# Nanobody design against ribonuclease VapC

The nanobody covers a patch of ribonuclease VapC where the end of a helix, bearing a tryptophan, lies beside an extended loop near the C-terminus. The patch offers aromatic and aliphatic side chains as well as backbone groups available for hydrogen bonding. All structures here are computer models, and the effects on binding are predicted from them rather than measured.

Target sequence: MIVLDTNVVSELMRKAPDPGVVQWVDAFDASDVFITAVTAAELMYGVSWLPEGRRKRDLFSKVGALLVEDFAEQILPFDGPAAVHYADIVASRELAGRPISMADAQTAAICRQWSAGVATRNAADFEGTGIQVVNPWGGT

Starting nanobody: EVQLVESGGGVVQPGGSLRLSCVASRITVSNYFMAWYRQTPGNQRDWLATILTDGSTLYADSVKGRFTVSRDNAKNTVYLQMNSLRPEDTALYYCRDQTRDYWGQGTLVTVSS

The two are predicted to dock like this:
Amino acid sequence: MIVLDTNVVSELMRKAPDPGVVQWVDAFDASDVFITAVTAAELMYGVSWLPEGRRKRDLFSKVGALLVEDFAEQILPFDGPAAVHYADIVASRELAGRPISMADAQTAAICRQWSAGVATRNAADFEGTGIQVVNPWGGT
Amino acid sequence: EVQLVESGGGVVQPGGSLRLSCVASRITVSNYFMAWYRQTPGNQRDWLATILTDGSTLYADSVKGRFTVSRDNAKNTVYLQMNSLRPEDTALYYCRDQTRDYWGQGTLVTVSS
């Protein structure tokens, strides 16, 4: 079970995505690839910020299809069990002097609840959260 | 500091086999996603294979069925078994801790007819 962070999903949606990222994600069985409700919210927020016009409408449609069709039943919620993990993650990072953003802590909490790894470009953001972290980008 | 040291590269004929080794220090290879990449001059590094912490494996389509990634936890070593080698497999091969982004120095594989 692998959870794609928002930056991975955004890369896959680009016109010319990094081939290494695409191949790495595509090597998983589709039933093992998930996103979180945090990623769904971030994608929709990014669309909402666009000026009105064709670009916004096209992207809204693309993100909508991704959420409804490609990740149907594969969007993990931030729920009551995950909230317990969230509290531990935030407290541990604050005590270590390495505060974590709310979005990243929620993502890590969901991954911990499901024993999932997270694929992300920013692997350092998830250090010490007790989940497996992987960066699928191979180039600098 | 983390170190990854690749070895086992060399010159081989088409259809031949090689086994690459990646010996790690300052990390336990079974705790991280470990990967093999290769690079030809002037090109990006190409992902080849990943071994996950649970021992399951992923392969790029270009090497699936010919290459096998494995590890020996007692030796803290990751392997790439390369079979049915082709001239297009000629490259510098890198081991990577795909979790914390540490890279080895690379080992050269030359497949020449």

Numbering is sequential along each chain and follows no antibody scheme. In the starting model, the nanobody's CDR2 and framework residue W47 meet the target helix around W24 and A27, while CDR3 runs along the target loop from V133 to W137. Each candidate is made from, and compared with, the best design so far, called the template. All mutations are in the binder.

1. F33→L + L52→M + L58→I + R96→Y gives a far poorer predicted binder. In the template, binder F33 rests against target W24, Q132 and V134, L52 grazes target F28, L58 covers target A27 and F28, and R96 hydrogen-bonds to the target backbone at N135 and W137. The candidate has no reliable placement on the target, and the loss cannot be assigned to any one mutation.

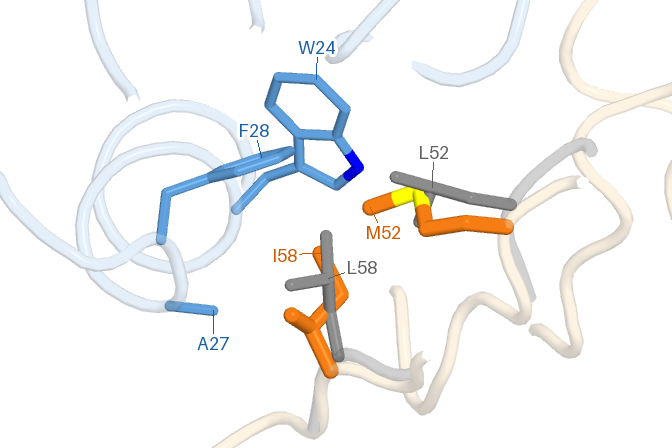
L58→I and L52→M near target W24, A27 and F28, with old side chains in gray, new ones in orange and target residues in blue. Here and below, any dashes link polar atoms that lie close in one sampled model; the text counts only contacts that most of the models share.

2. With L58→Y alone, the nanobody is predicted to bind much more weakly. This CDR2 leucine lies against target A27 and F28 at the end of the helix. No dependable complex emerges for the tyrosine variant, but a long, rigid ring may fit badly where a smaller aliphatic side chain sits.

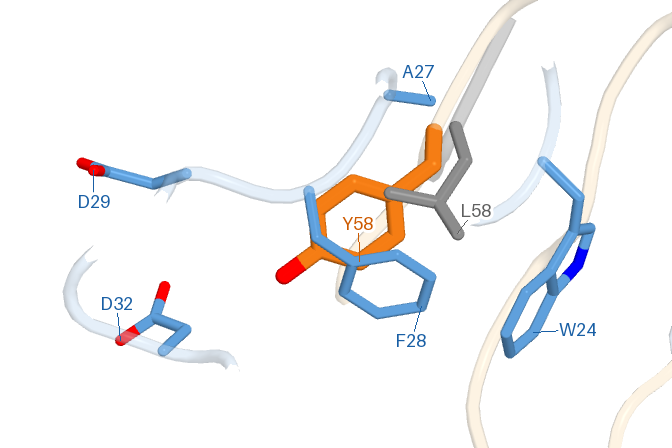
L58→Y with target W24, A27, F28, D29 and D32.

3. L52→Y + L58→M + R96→G + R100→T makes a much poorer predicted binder. Binder L52 and R100 only brush target F28 and E127, respectively, whereas L58 sits against the helix end and R96 bonds to the target loop. Glycine cannot supply arginine's side-chain hydrogen bonds. That is one plausible cost, though the mutations are not separated and the new binding geometry is uncertain.

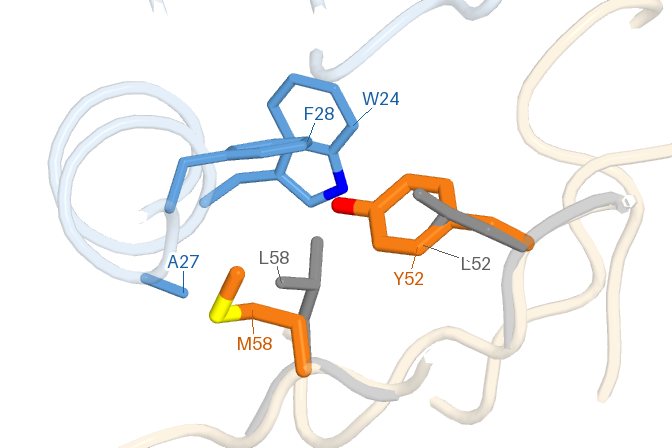
L58→M and L52→Y, overlaid on the template's pose, beside target W24, A27 and F28.

4. The CDR3 mutation T99→V yields a candidate predicted to bind far more weakly. The threonine touches target V133 and hydrogen-bonds to its backbone. Valine has nearly the same shape, with a methyl in place of the hydroxyl. Its contacts cannot be established, but the comparison suggests that this stretch of target backbone needs a polar partner.

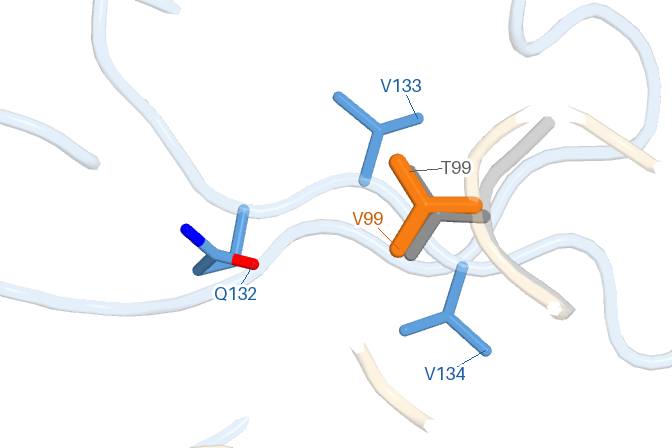
T99→V next to target Q132, V133 and V134.

5. L52→R produces a far poorer predicted binder. The CDR2 leucine makes only glancing contact with target F28, so losing that contact hardly explains the drop, and the variant settles into no trustworthy pose. A long, charged side chain may be hard to accommodate beside the target's phenyl ring.

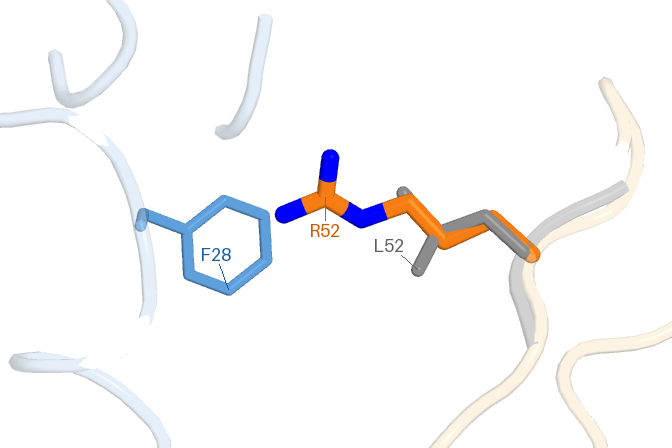
L52→R, superimposed on the template's pose, near target F28.

6. L58→I on its own is predicted to bind more tightly. Isoleucine keeps the leucine's contacts with target A27 and F28 and also reaches target W24. The two side chains are equal in size, so branching closer to the backbone probably suits the contour of this hydrophobic patch. This candidate becomes the template.

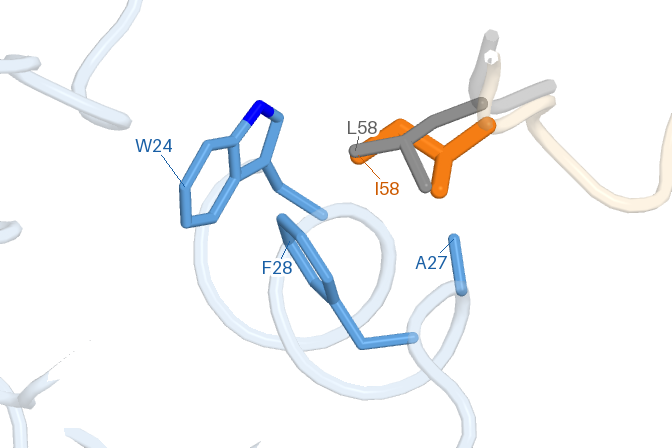
L58→I with target W24, A27 and F28.

7. T99→S gives a better predicted binder and is carried forward. Serine retains the hydrogen bond to the backbone of target V133 while giving up threonine's packing against that residue. Read alongside the valine in candidate 4, this suggests that the hydroxyl is the useful part of threonine here, and that the methyl is dispensable or even a hindrance.

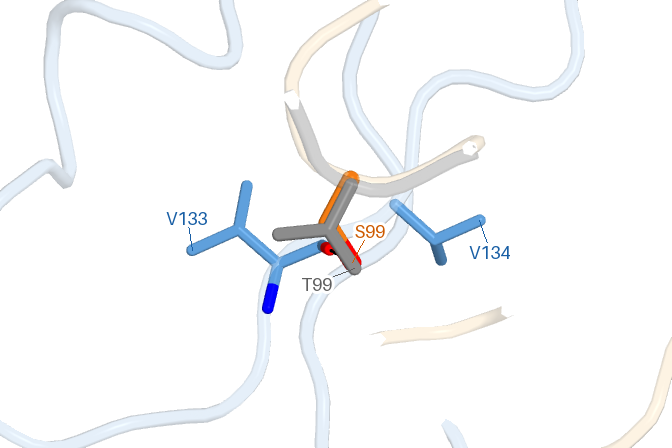
T99→S beside target V133 and V134.

8. F33→Y leaves predicted binding about the same. The CDR1 phenylalanine now lies against target I2, W24 and V134. Tyrosine keeps these contacts and adds target Q132, which also gains a hydrogen bond from the backbone of binder N31. The site appears to tolerate the hydroxyl, but the extra contacts bring no clear advantage, and the template keeps F33.

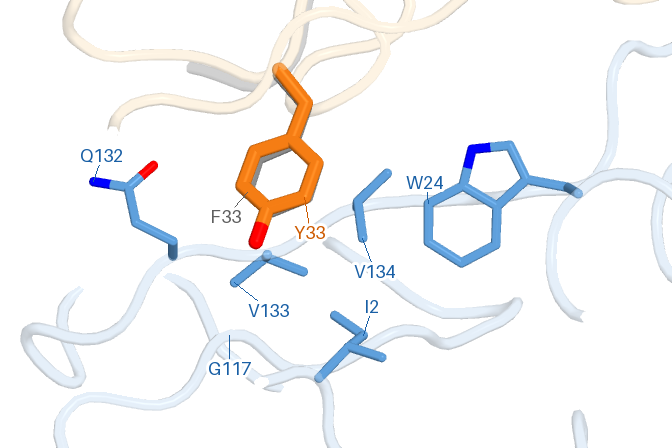
F33→Y among target I2, W24, G117, Q132, V133 and V134.

9. With D101→S, the candidate is predicted to bind much more weakly. Neither side chain at this CDR3 position makes lasting contact with the target, yet binder Q98 loses its side-chain hydrogen bond to the backbone of target N135. The aspartate may act indirectly, holding CDR3 in a shape that presents its neighbors to the target loop.

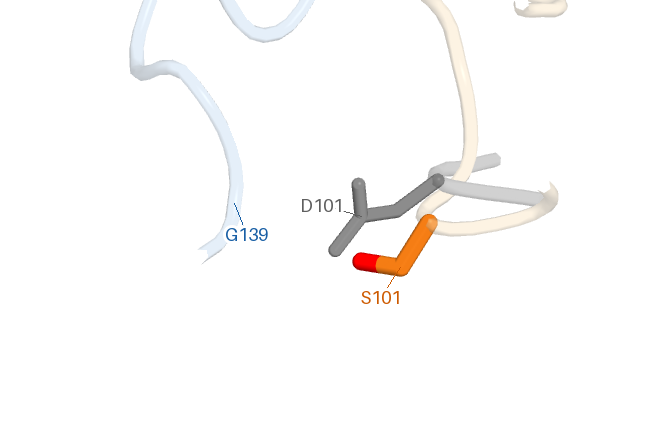
D101→S with target G139.

10. N31→T + F33→W + I58→L + S99→N is a far poorer predicted binder. The backbone of T31 bonds to target Q132, W33 adds contact with target F28, and N99 bonds to target Q132 as well as the V133 backbone. Against these gains, the return to L58 gives up contact with target W24. Binder T50 also loses its hydrogen bond to target W24, and binder L52 and T53 come away from target F28 and Q132. The larger ring at 33 might displace CDR2, although no candidate tests it alone.

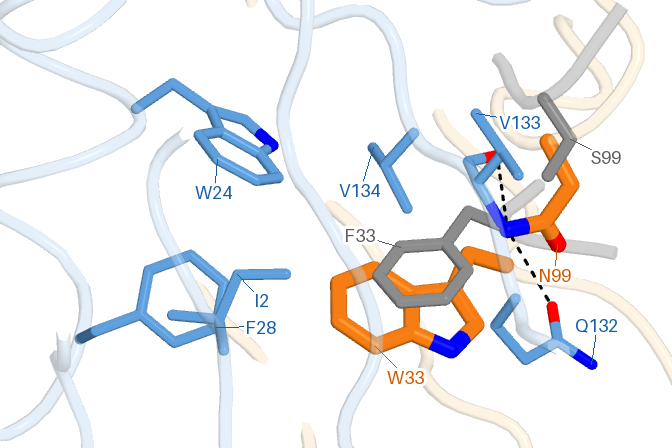
F33→W and S99→N with target I2, W24, F28, Q132, V133 and V134.

11. The combination T50→W + T53→L + Y59→K + S99→W is predicted to bind far more weakly. In the template, the small hydroxyl side chains of T50 and S99 bond to target W24 and the V133 backbone, while T53 touches target Q132 and Y59 skims target A27. The candidate cannot be placed with confidence. Tryptophans could both remove those bonds and crowd the interface, but the individual effects are unknown.

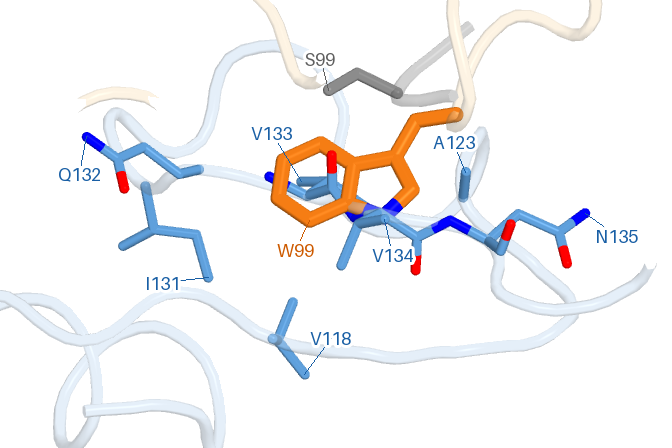
S99→W, overlaid on the template's pose, with target V118, A123 and I131 through N135.

12. T53→P results in a much poorer predicted binder. The CDR2 threonine leans on target Q132, and the model is too uncertain to show what proline does in its place. Proline restricts the backbone and removes an amide hydrogen, which may disturb CDR2 in the context of this template.

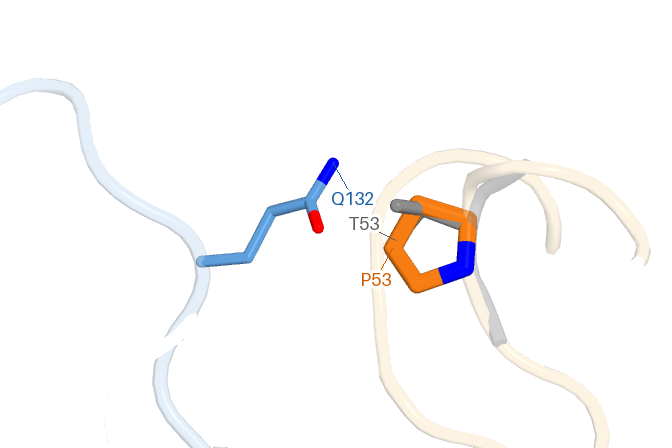
T53→P, superimposed on the template's pose, beside target Q132.

13. T28→D is predicted to bind about as tightly as the template and is not kept. Neither threonine nor aspartate at this CDR1 position engages the target consistently. The added negative charge probably lies too far from the interface to matter.

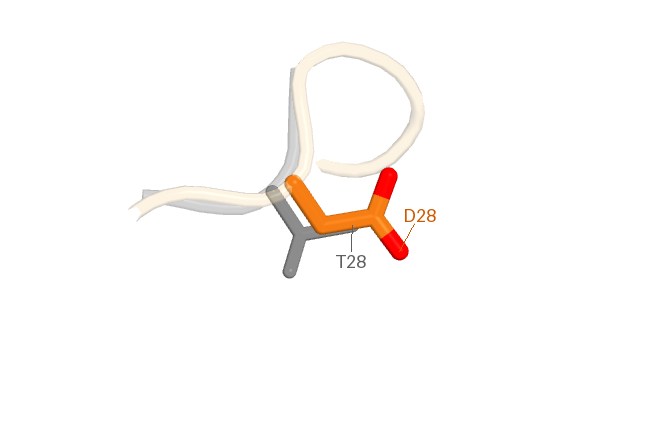
T28→D in the binder, with no target residue close enough to draw.

14. F33→Y + L52→M + T53→P + R100→N makes a better predicted binder, and all four mutations enter the template. Y33 stays against target W24 and V134 but loses target I2. M52 and P53 take over their predecessors' contacts with target F28 and Q132, and N100, like the arginine, has no stable partner on the target. The backbone of binder N31 gains a hydrogen bond to target Q132, as it does in candidate 8 without benefit, so contacts alone do not explain the gain. Since F33→Y alone is neutral and T53→P alone is very damaging, proline's effect appears to depend on the accompanying mutations.

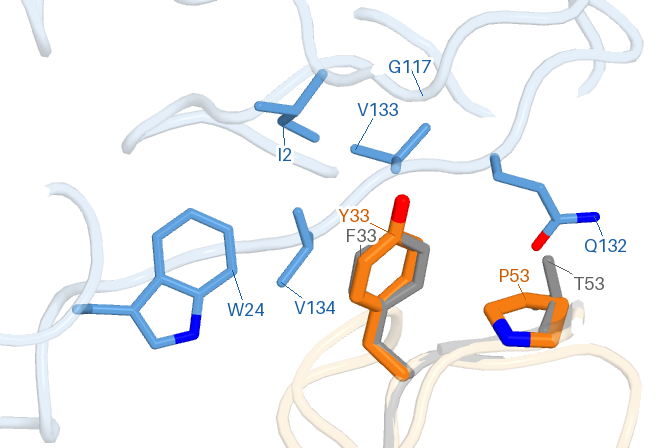
F33→Y and T53→P with target I2, W24, G117, Q132, V133 and V134.

15. R96→V is predicted to bind more weakly. Arginine reaches from the base of CDR3 to the target backbone at N135 and W137, whereas the short, nonpolar valine makes no persistent contact. The hydrogen bonds from binder N31 to target Q132 and from the binder Q98 side chain to target N135 also disappear, suggesting that arginine helps seat the wider interface.

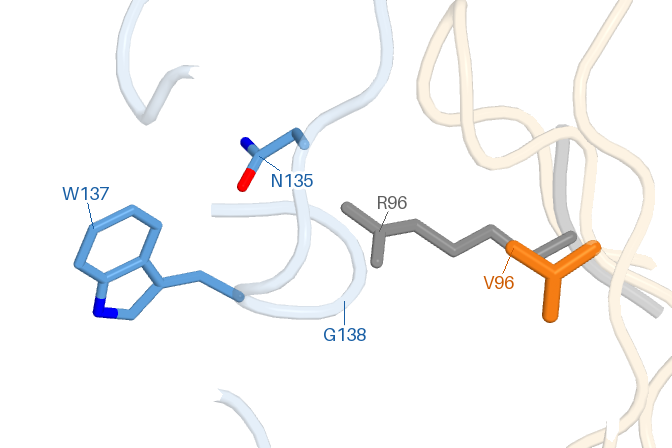
R96→V near target N135, W137 and G138.

16. Y33→M gives a far poorer predicted binder. Tyrosine contacts both target W24 and V134, but methionine retains only V134. A flexible chain seems a poor substitute for a flat ring against the target tryptophan, which fits the similar showing of phenylalanine and tyrosine in candidate 8.

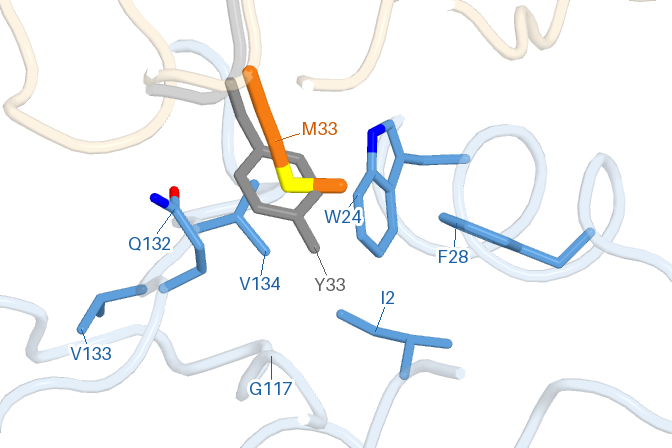
Y33→M among target I2, W24, F28, G117, Q132, V133 and V134.

17. With R96→N, the nanobody is a poorer predicted binder. The hydrogen bonds to the target backbone at N135 and W137 vanish, and asparagine forms no steady contact in their place. It can donate hydrogen bonds, so polarity alone seems insufficient. Like valine, it lacks arginine's reach and positive charge.

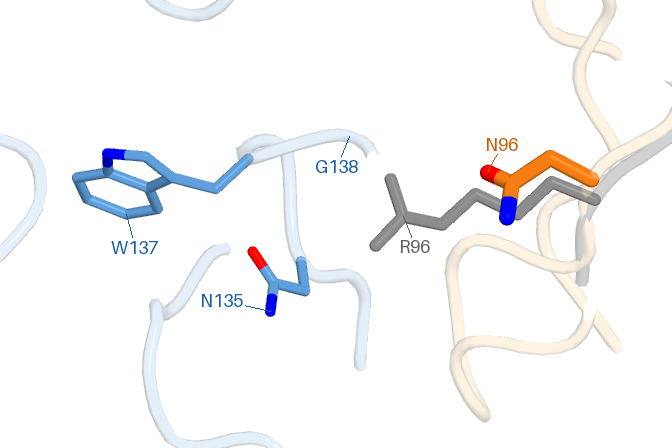
R96→N beside target N135, W137 and G138.

18. Y32→W + Y33→R + I58→R + R96→N is predicted to bind much more weakly. Binder Y32 only grazes target Q132, but Y33 and I58 cover the hydrophobic surface around target W24, and R96 holds the target loop. No convincing pose is found. Placing charges on that surface probably adds to the known cost of R96→N, though the other mutations are not tested singly.

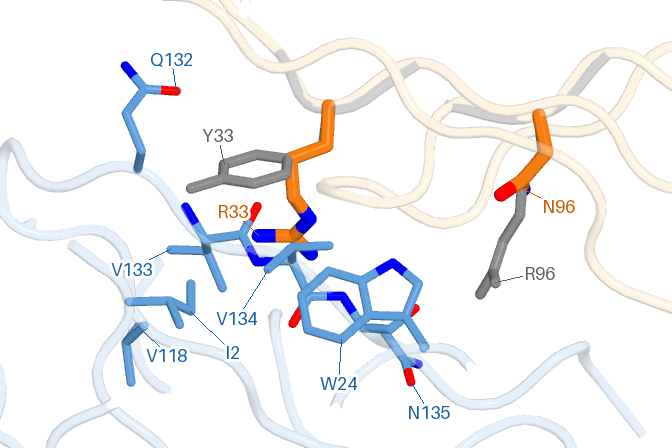
Y33→R and R96→N, overlaid on the template's pose, with target I2, W24, V118 and Q132 through N135.

The best design overall is candidate 14, which carries F33→Y + L52→M + T53→P + L58→I + T99→S + R100→N relative to the start. It is a far better predicted binder than the starting nanobody, and its interface is modelled with confidence.

Final nanobody: EVQLVESGGGVVQPGGSLRLSCVASRITVSNYYMAWYRQTPGNQRDWLATIMPDGSTIYADSVKGRFTVSRDNAKNTVYLQMNSLRPEDTALYYCRDQSNDYWGQGTLVTVSS

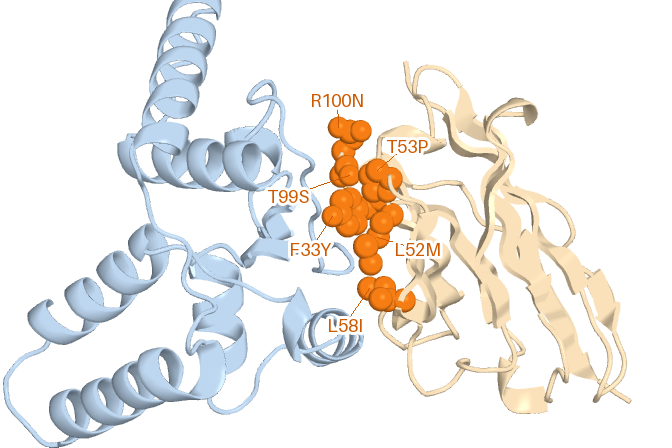
The whole final complex, with the target in pale blue, the binder in pale orange and the side chains that differ from the start as orange spheres.

Around target W24, A27, F28 and V134, the predictions favor closely fitting hydrophobic side chains: phenylalanine or tyrosine at binder position 33, isoleucine at 58, and leucine or methionine at 52. Binder T50 and Q98 add hydrogen bonds to target W24. The framework extends the interface, with W47 on the target helix and Y37 and W103 on target G138, although no candidate varies these residues or Q98.

Along the target's C-terminal loop, the predictions favor side chains that hydrogen-bond to backbone: a long arginine at binder position 96 and a small serine at 99, with Q98 between them and D101 retained as likely support. They disfavor shortening R96, placing valine at 99, replacing the ring at 33 with methionine, or introducing tyrosine at 58 or arginine at 52. Proline at 53 is favored only in the company of Y33, M52 and N100, so those mutations are best carried together.